# Residue swaps in an antibody Fv against cadherin-11

The target was a cadherin domain of human cadherin-11: PQSVYQMSVSEAAVPGEEVGRVKAKDPDIGENGLVTYNIVDGDGMESFEITTDYETQEGVIKLKKPVDFETKRAYSLKVEAANVHIDPKFISNGPFKDTVTVKISVEDADEPPMF

The starting Fv, numbered sequentially along its heavy (HC) and light (LC) chains, was: VH: QVQLQQSGADLVRPGASVKLSCTASGFTITSYPMHWVKQRPEQGLEWIGRILRRSLAGKYAPKFQDKATLTADTSSNTAYLQLSSLTSEDTAVYYCGREDKPISWGQGTTLTVSS VL: DIVMTQSQKLMSTSVGDRVSITCKASQIENIFIAWYQQKPGQSPKPLIYLDNKRHTGVPDRFTGSGSGTDFTLTINNVQSDDLADYFCLQMHELPDTFGAGTKLELK

Here is the predicted structure of the unmutated complex.
């Protein structure tokens, strides 16, 4: 069963700004070593990116390109968490990947007047 | 207190045009996307379009692209839906709505197109 | 266009029941939806936005859920005041589209 995250991002946010964090729910992934996160599908792949915080074992979603509330209200991402290193002791315990869905709504914000 | 007051019921002839109004109180209409929908008995709601808050340009469902024109008058704080080349298929209740997370609708305007 | 399908046109229930009203999106998974309630002669009233967030003043017996293309509005402990039409709405892709509605009535 998949986990679904809901997040929001202001249309005033700049590229590089953190949008939110995900963490794999499968305990076997955390027990089998370091985890890495990748965006593998969705209509937000060109607008968002993900990095891995190895201290917290979290995927950190960041804005890659500016978003505009009036153009597109929301995005969907499919994020895959996978082990970087698999401890041989746990190879037979279960899946070494986990997939989560991230749904991101764009929040309306004040924009500067046009000149 | 936020309110949307729509114009009263209207009876018009086929082939004519009509302009329905939606006056806001308690907020400025250019600060929120303003939506219009059509509802015929037993048919649910059809989205006509919305006015983008800063440019005041309309975004329309394809079905209404050549039927409807959405405008707003900032001095009177009023949004308008103009319907052209009326036929009996345009007989319906029309709602305007303010989008602030969910959309909140006015009381509706009943339009009857009859010879 | 994303088509929102409410396959249940009419549902009969009793006061105190738990009712689930469904809505299915075409084409794309994991979009955001909203739910609206409409009583005869009234405008639609917002219930749920962003799948599962209750609008101000909506009782907690109304809950929204969904995954993939399937979305559900659940009404726990149905009250007589809950007898109405219920519509889903998506604003994920233009044009915005509504489900055809589900009428909830007493047995």
């Amino acid at each position: 069963p998949q986990s679904v995250y809901q997040m929001s991002v202001s249309e005033a946010a700049v590229p590089g700004e953190e949008v939110g964090r995900v963490k794999a729910k499968d305990p076997d992934i955390g027990e089998n070593g370091l985890v890495t996160y990748n965006i593998v599908d969705g209509d937000g792949m060109e607008s968002f990116e993900i990095t891995t915080d190895y201290e917290t074992q979290e995927g950190v979603i960041k804005l890659k390109k500016p978003v505009d509330f009036e153009t597109k209200r929301a995005y969907s991402l499919k994020v895959e968490a996978a082990n970087v290193h698999i401890d041989p002791k746990f190879i037979s315990n279960g899946p070494f990947k986990d997939t989560v869905t991230v749904k991101i709504s764009v929040e309306d914000a004040d924009e500067p007047p046009m000149f | 207190q936020v309110q949307l007051q729509q114009s009263g019921a209207d009876l018009v002839r086929p082939g004519a045009s009509v302009k329905l109004s939606c006056t806001a109180s308690g907020f400025t209409i250019t600060s929120y996307p303003m939506h219009w929908v059509k509802q015929r008995p037993e048919q649910g709601l059809e989205w006509i379009g919305r006015i983008l808050r800063r440019s005041l340009a309309g975004k329309y469902a394809p079905k209404f692209q050549d039927k409807a024109t959405l405008t707003a008058d900032t001095s009177s704080n009023t949004a308008y839906l103009q319907l052209s080349s009326l036929t009996s298929e345009d007989t319906a209740v029309y709602y305007c709505g303010r989008e602030d997370k969910p959309i909140s609708w006015g009381q509706g305007t009943t339009l009857t197109v009859s010879s | 266009d994303i088509v929102m399908t409410q396959s249940q046109k009419l549902m009969s229930t009793s006061v105190g029941d738990r009712v689930s009203i469904t809505c299915k999106a075409s084409q794309i998974e994991n979009i955001f939806i909203a739910w609206y309630q409409q009583k005869p002669g009234q405008s639609p009233k917002p219930l749920i936005y962003l799948d599962n967030k209750r609008h101000t003043g909506v009782p907690d017996r109304f809950t929204g859920s969904g995954s993939g293309t399937d979305f559900t509005l659940t009404i726990n402990n149905v009250q007589s005041d809950d007898l109405a039409d219920y519509f889903c709405l998506q604003m994920h892709e233009l044009p915005d589209t509504f489900g055809a509605g589900t009428k909830l009535e007493l047995k």

All structures and all gains or losses in binding were computed estimates, not measurements.

## Step 1: LC I31L and F32L

For binding the target, LC I31L with F32L was predicted to be detrimental relative to the starting reference. LC Leu31 kept the backbone hydrogen bond to target Lys103. LC Phe32 had covered target Gln6, Ala74, Lys103, Ile104 and Ser105, whereas the smaller leucine missed Ala74 and Ile104, probably fitting these strands less well.

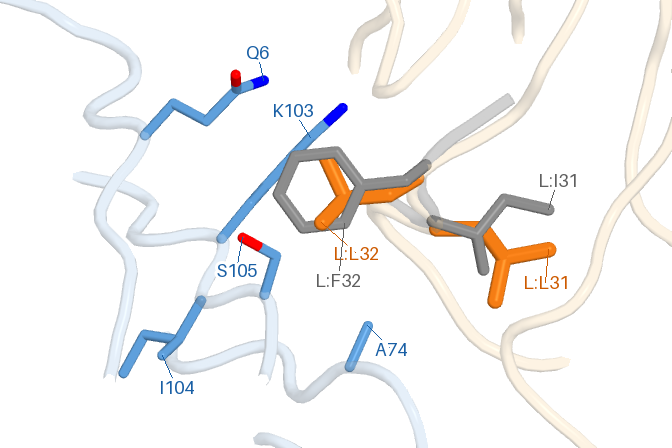
LC F32L and I31L beside target Gln6, Ala74 and Lys103 to Ser105, with old side chains gray, new ones orange and target residues blue. Dashes in these pictures mark polar contacts in a single prediction; the text follows the consensus of the predictions, so the two can differ.

## Step 2: HC P33H and LC I28V

The HC P33H, LC I28V variant was set against the reference, and its predicted binding was inferior. HC His33 still touched target Phe69 and added a hydrogen bond to Asp108, while LC position 28 stayed peripheral. HC Arg53 lost its backbone hydrogen bond to target Glu70, but the contacts offered no clear explanation.

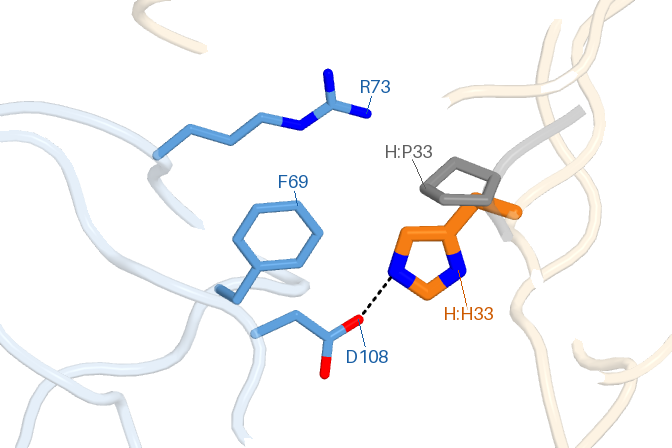
HC P33H beside target Phe69, Arg73 and Asp108.

## Step 3: HC E99Q and LC I31T

With HC E99Q and LC I31T, the modelled association deteriorated sharply, and the binder could not be placed reliably. HC Glu99 had formed a salt bridge with target Arg73, which neutral glutamine cannot do. That was a plausible cause, although the LC swap may have contributed.

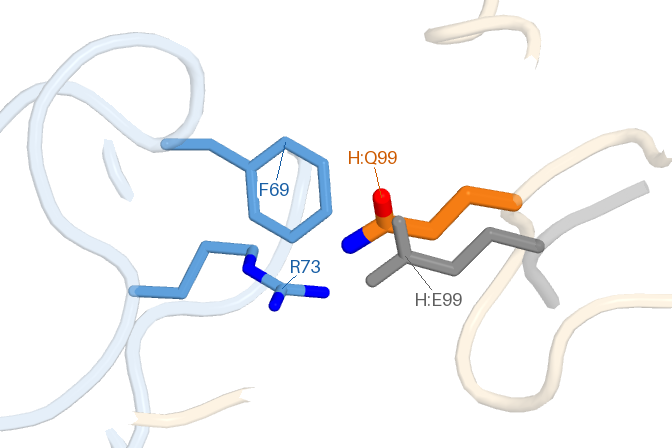
HC E99Q near target Phe69 and Arg73.

## Step 4: LC N30H and H92R

Carrying LC N30H and H92R, the binder was expected to attach far less firmly, and no dependable complex emerged. LC Asn30 had rested against target Thr101 and Lys103. LC His92 had hydrogen-bonded to target Asp43 while lying on Ala74 and Tyr75. Larger side chains may not have fitted these sites.

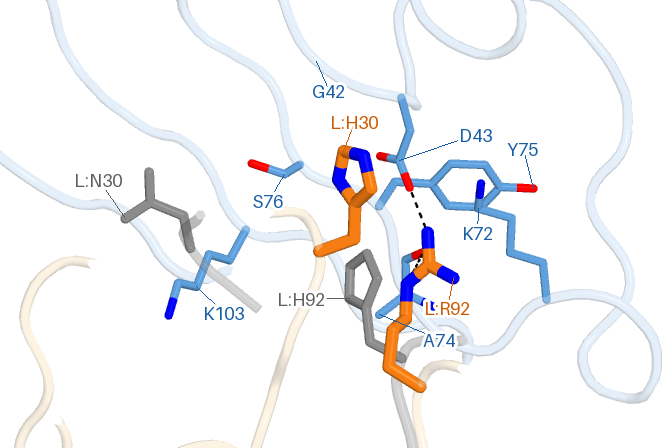
LC H92R and N30H with target Asp43, Ala74, Tyr75 and Lys103.

## Step 5: HC P33D and LC I31P

Against the reference, HC P33D with LC I31P likely won on predicted binding, and both swaps were carried forward. HC Asp33 only grazed target Phe69, where proline had packed. LC Pro31 preserved the backbone hydrogen bond to target Lys103, and its ring may have steadied the loop. Elsewhere, HC Arg54 gained a salt bridge with target Asp108, while HC Arg53 lost one with target Glu70.

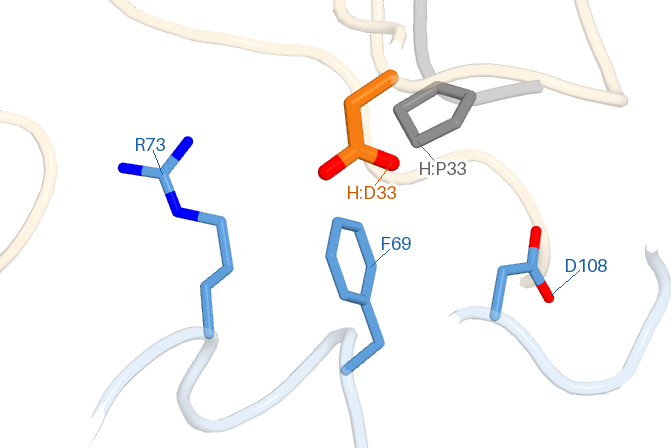
HC P33D beside target Phe69, Arg73 and Asp108.

## Step 6: HC S31F, R53K, R54N and LC F32L

With HC S31F, R53K, R54N and LC F32L, the binder greatly underperformed the new reference in the predictions. HC Phe31 made no lasting contact, and HC Lys53 still paired with target Asp108. However, neutral HC Asn54 gave up salt bridges to target Glu11 and Asp108, and LC Leu32 again covered less than phenylalanine. Either loss could have mattered.

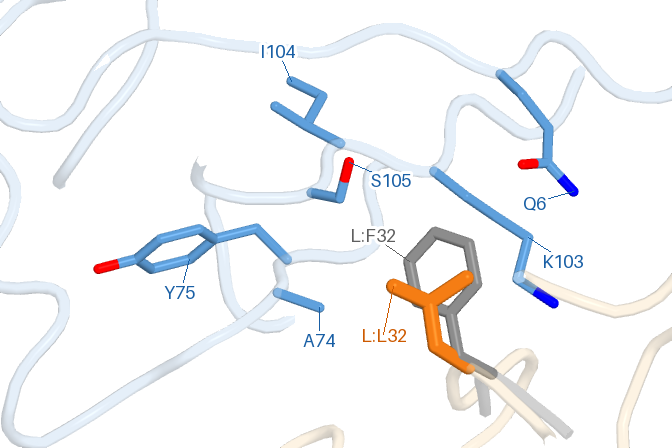
LC F32L with target Gln6, Ala74 and Lys103 to Ser105.

## Step 7: HC R50Q, R54K and LC N30Q, D96Q

As far as computed binding went, combining HC R50Q and R54K with LC N30Q and D96Q was detrimental. HC Gln50 removed a positive charge near target Arg73, but LC Gln96 forfeited a salt bridge to that arginine, which paired with HC Asp33 instead. LC Gln30 lost the backbone hydrogen bond to target Ser76. These losses may have outweighed the salt bridges from HC Lys54 to target Glu11, Asp108 and Asp110.

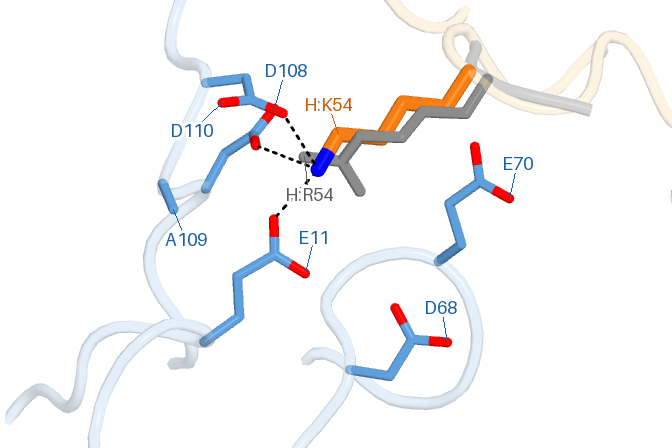
HC R54K among target Glu11, Glu70, Asp108 and Asp110.

## Step 8: HC S31D and D33P

Compared with the reference, the HC S31D, D33P variant showed superior predicted binding and replaced it. HC Asp31 reached target Pro112, where serine had made no stable contact, and the restored HC Pro33 again lay against target Phe69. Both plausibly added packing. The reversal also suggested that LC Pro31 had been the useful part of step 5.

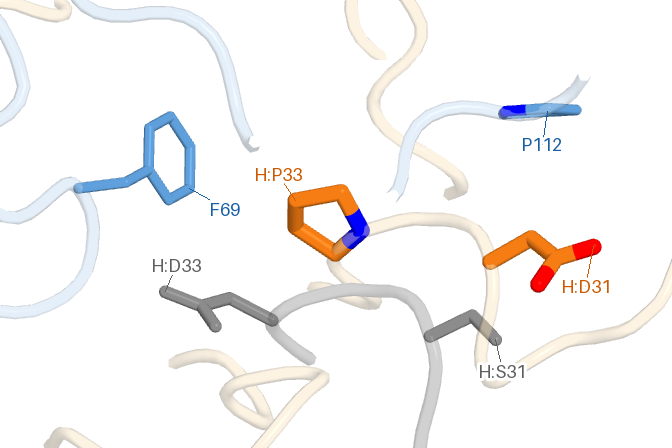
HC D33P and S31D beside target Phe69 and Pro112.

## Step 9: HC P33A and LC L50V

With HC P33A and LC L50V, the computed association weakened greatly. HC Ala33, lacking proline's ring, no longer held against target Phe69. LC Val50 kept the backbone hydrogen bond to target Gln6 and packed against it, but LC Phe32 lost touch with that glutamine. Disturbed packing at either site was a possible cause.

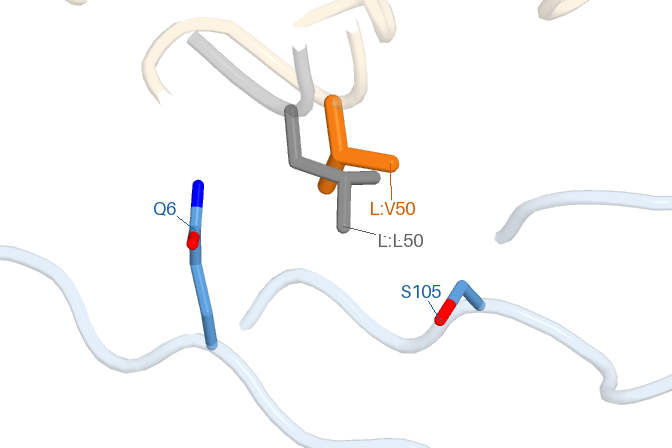
LC L50V near target Gln6 and Ser105.

## Step 10: HC R50K, R54K and LC P31D, F32L

Carrying HC R50K, R54K and LC P31D, F32L, the binder was predicted to attach much less firmly, and it shifted on the target. HC Lys50 paired with target Glu70 but stayed near the like-charged Arg73, and HC Lys54 lost the salt bridge to target Asp110. LC Asp31 traded the backbone hydrogen bond to target Lys103 for a salt bridge, while LC Leu32 left the strands for target Arg73. The new charge pairs apparently could not replace the lost fit.

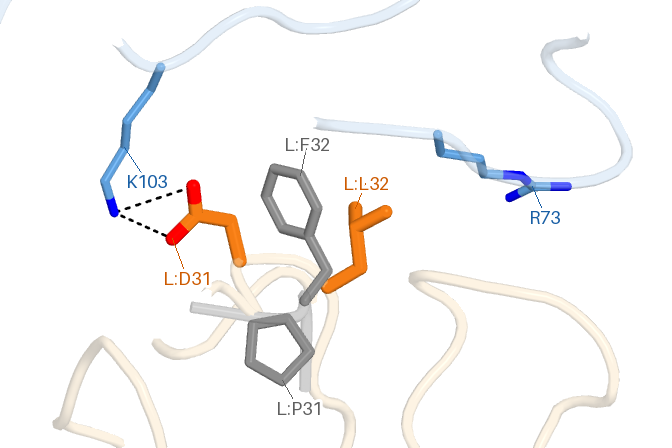
LC F32L and P31D near target Arg73 and Lys103, with the old binder laid onto the new pose.

## Step 11: HC K101H and LC K53T, H92F, D96W

Against the reference, HC K101H with LC K53T, H92F and D96W lost heavily on predicted binding and gave no trustworthy structure. HC Lys101 and LC Lys53 had made little contact. The likelier costs were the hydrogen bond from LC His92 to target Asp43 and the salt bridge from LC Asp96 to target Arg73, which their hydrophobic replacements could not reproduce.

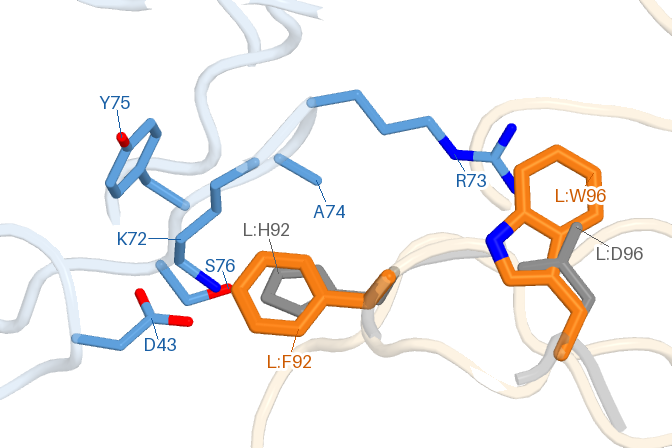
LC H92F and D96W near target Asp43 and Lys72 to Ser76, with the variant laid onto the earlier pose.

## Step 12: HC R53K and LC N30Q, D51T, L94P

When HC R53K and LC N30Q, D51T and L94P were assessed, predicted binding fell far below the reference, and the placement was uncertain. HC Arg53 had paired with target Asp108 and Asp110, LC Asn30 had bonded to target Ser76, and LC Leu94 had only brushed target Arg73. Threonine could not maintain the salt bridge from LC Asp51 to target Lys103, one of several possible causes.

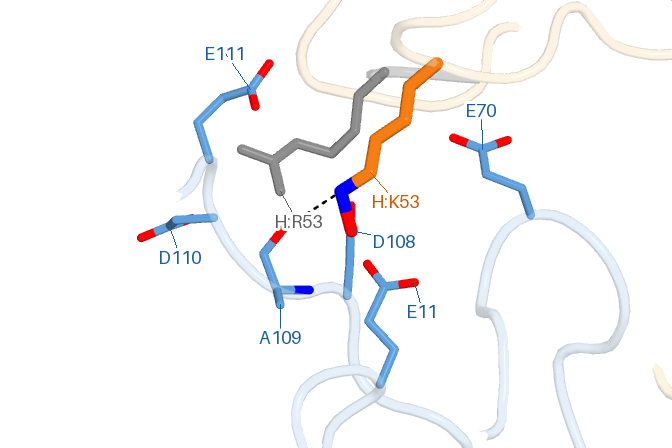
HC R53K among target Glu11, Glu70, Asp108 and Asp110.

## Step 13: LC P31I and M91Q

For modelled binding, LC P31I with M91Q was strongly detrimental. LC Ile31 retained the backbone hydrogen bond to target Lys103, but LC Gln91 hardly reached target Arg73, against which methionine had packed. Backbone hydrogen bonds from LC Asn30 to target Ser76 and LC Leu50 to target Gln6 also disappeared, consistent with proline having organized its surroundings.

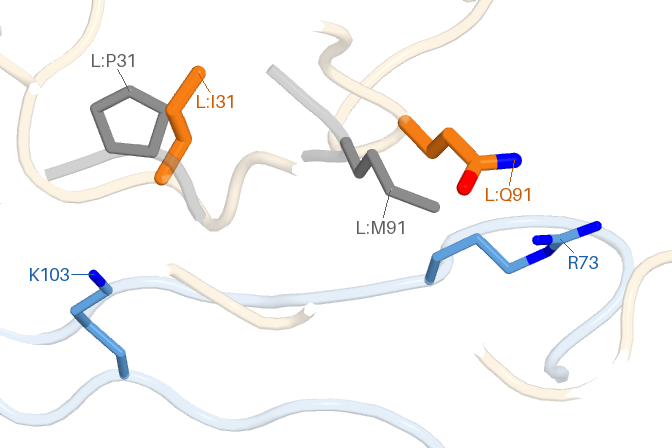
LC P31I and M91Q with target Arg73 and Lys103.

## Step 14: HC Y32F, E99N and LC N52Y, K53R

Set against the reference, the variant with HC Y32F, E99N and LC N52Y, K53R was far inferior in predicted binding, with no credible placement. HC Tyr32 had leaned on target Pro112, and both LC residues had only skimmed target Gln6. As in step 3, removing the HC Glu99 charge opposite target Arg73 was a likely but unisolated cause.

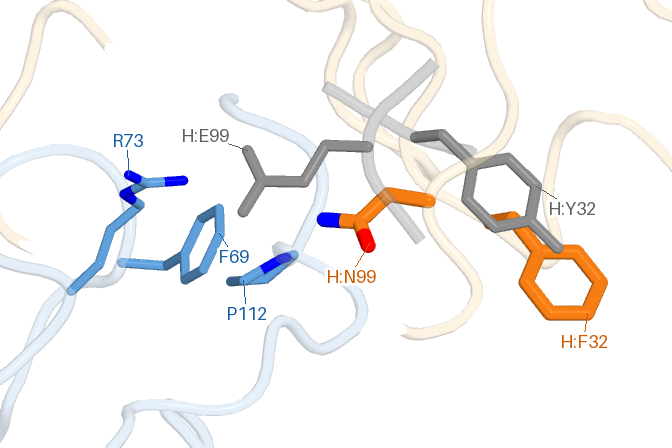
HC E99N and Y32F near target Phe69, Arg73 and Pro112.

## Step 15: HC R50E, S55P, L56G and LC N30D

With HC R50E, S55P, L56G and LC N30D, the predicted association improved, and this variant became the reference. HC Glu50 turned a like-charge encounter with target Arg73 into a salt bridge, although LC Met91 lost its packing and LC Asp96 its salt bridge there. LC Asp30 kept the similarly sized asparagine's contacts and added a salt bridge to target Lys78. Better charge matching probably helped, though HC Pro55 and Gly56, which made no persistent contact, could have altered the loop's shape.

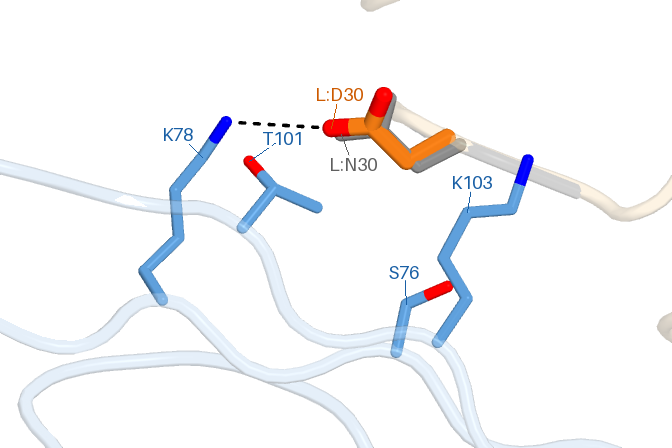
LC N30D with target Ser76, Lys78, Thr101 and Lys103.

## Step 16: LC P31I and L94Y

Carrying LC P31I and L94Y, the binder was expected to attach far less firmly. Unlike leucine, LC Tyr94 hydrogen-bonded to the target's Phe69 backbone and lay against its Glu70, Thr71 and Arg73. LC Ile31 still bonded to target Lys103, but LC Asp30 lost its bond to target Ser76, echoing step 13. The added contacts seemingly did not compensate for removing proline.

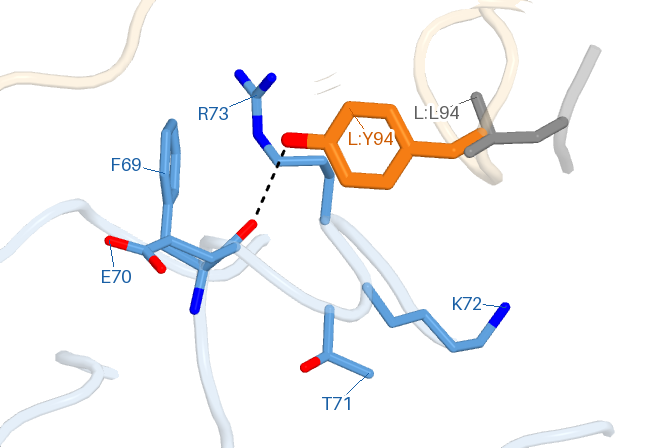
LC L94Y beside target Phe69 to Arg73.

## The final design

The step 15 design was best overall, with far better predicted binding than the start. It carried HC S31D, R50E, S55P and L56G, and LC N30D and I31P.

Its sequence was: VH: QVQLQQSGADLVRPGASVKLSCTASGFTITDYPMHWVKQRPEQGLEWIGEILRRPGAGKYAPKFQDKATLTADTSSNTAYLQLSSLTSEDTAVYYCGREDKPISWGQGTTLTVSS VL: DIVMTQSQKLMSTSVGDRVSITCKASQIEDPFIAWYQQKPGQSPKPLIYLDNKRHTGVPDRFTGSGSGTDFTLTINNVQSDDLADYFCLQMHELPDTFGAGTKLELK

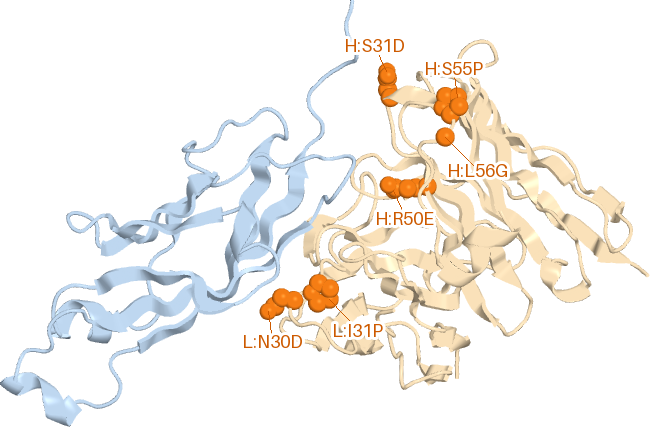
The final complex, with the target pale blue, the binder pale orange and side chains differing from the start as orange spheres.

## What the target wants from a binder

Because swaps always came in groups, preferences at single positions remained inferences. Along the target's strands, the predictions favored a rigid LC Pro31, a broad aromatic LC Phe32, and an LC His92 able both to pack and to hydrogen-bond. Against the target's loop residue Phe69, they favored the compact ring of HC Pro33.

They also favored locally matched charges: acidic HC Glu50 and Glu99 at target Arg73, LC Glu29 and Asp30 at target Lys78, LC Asp51 at target Lys103, and basic HC Arg53 and Arg54 at the acidic patch around target Glu70 and Asp108.

They disfavored variants that shrank LC Phe32 to leucine, neutralized HC Glu99, or replaced LC Pro31 or His92, even when new contacts formed elsewhere.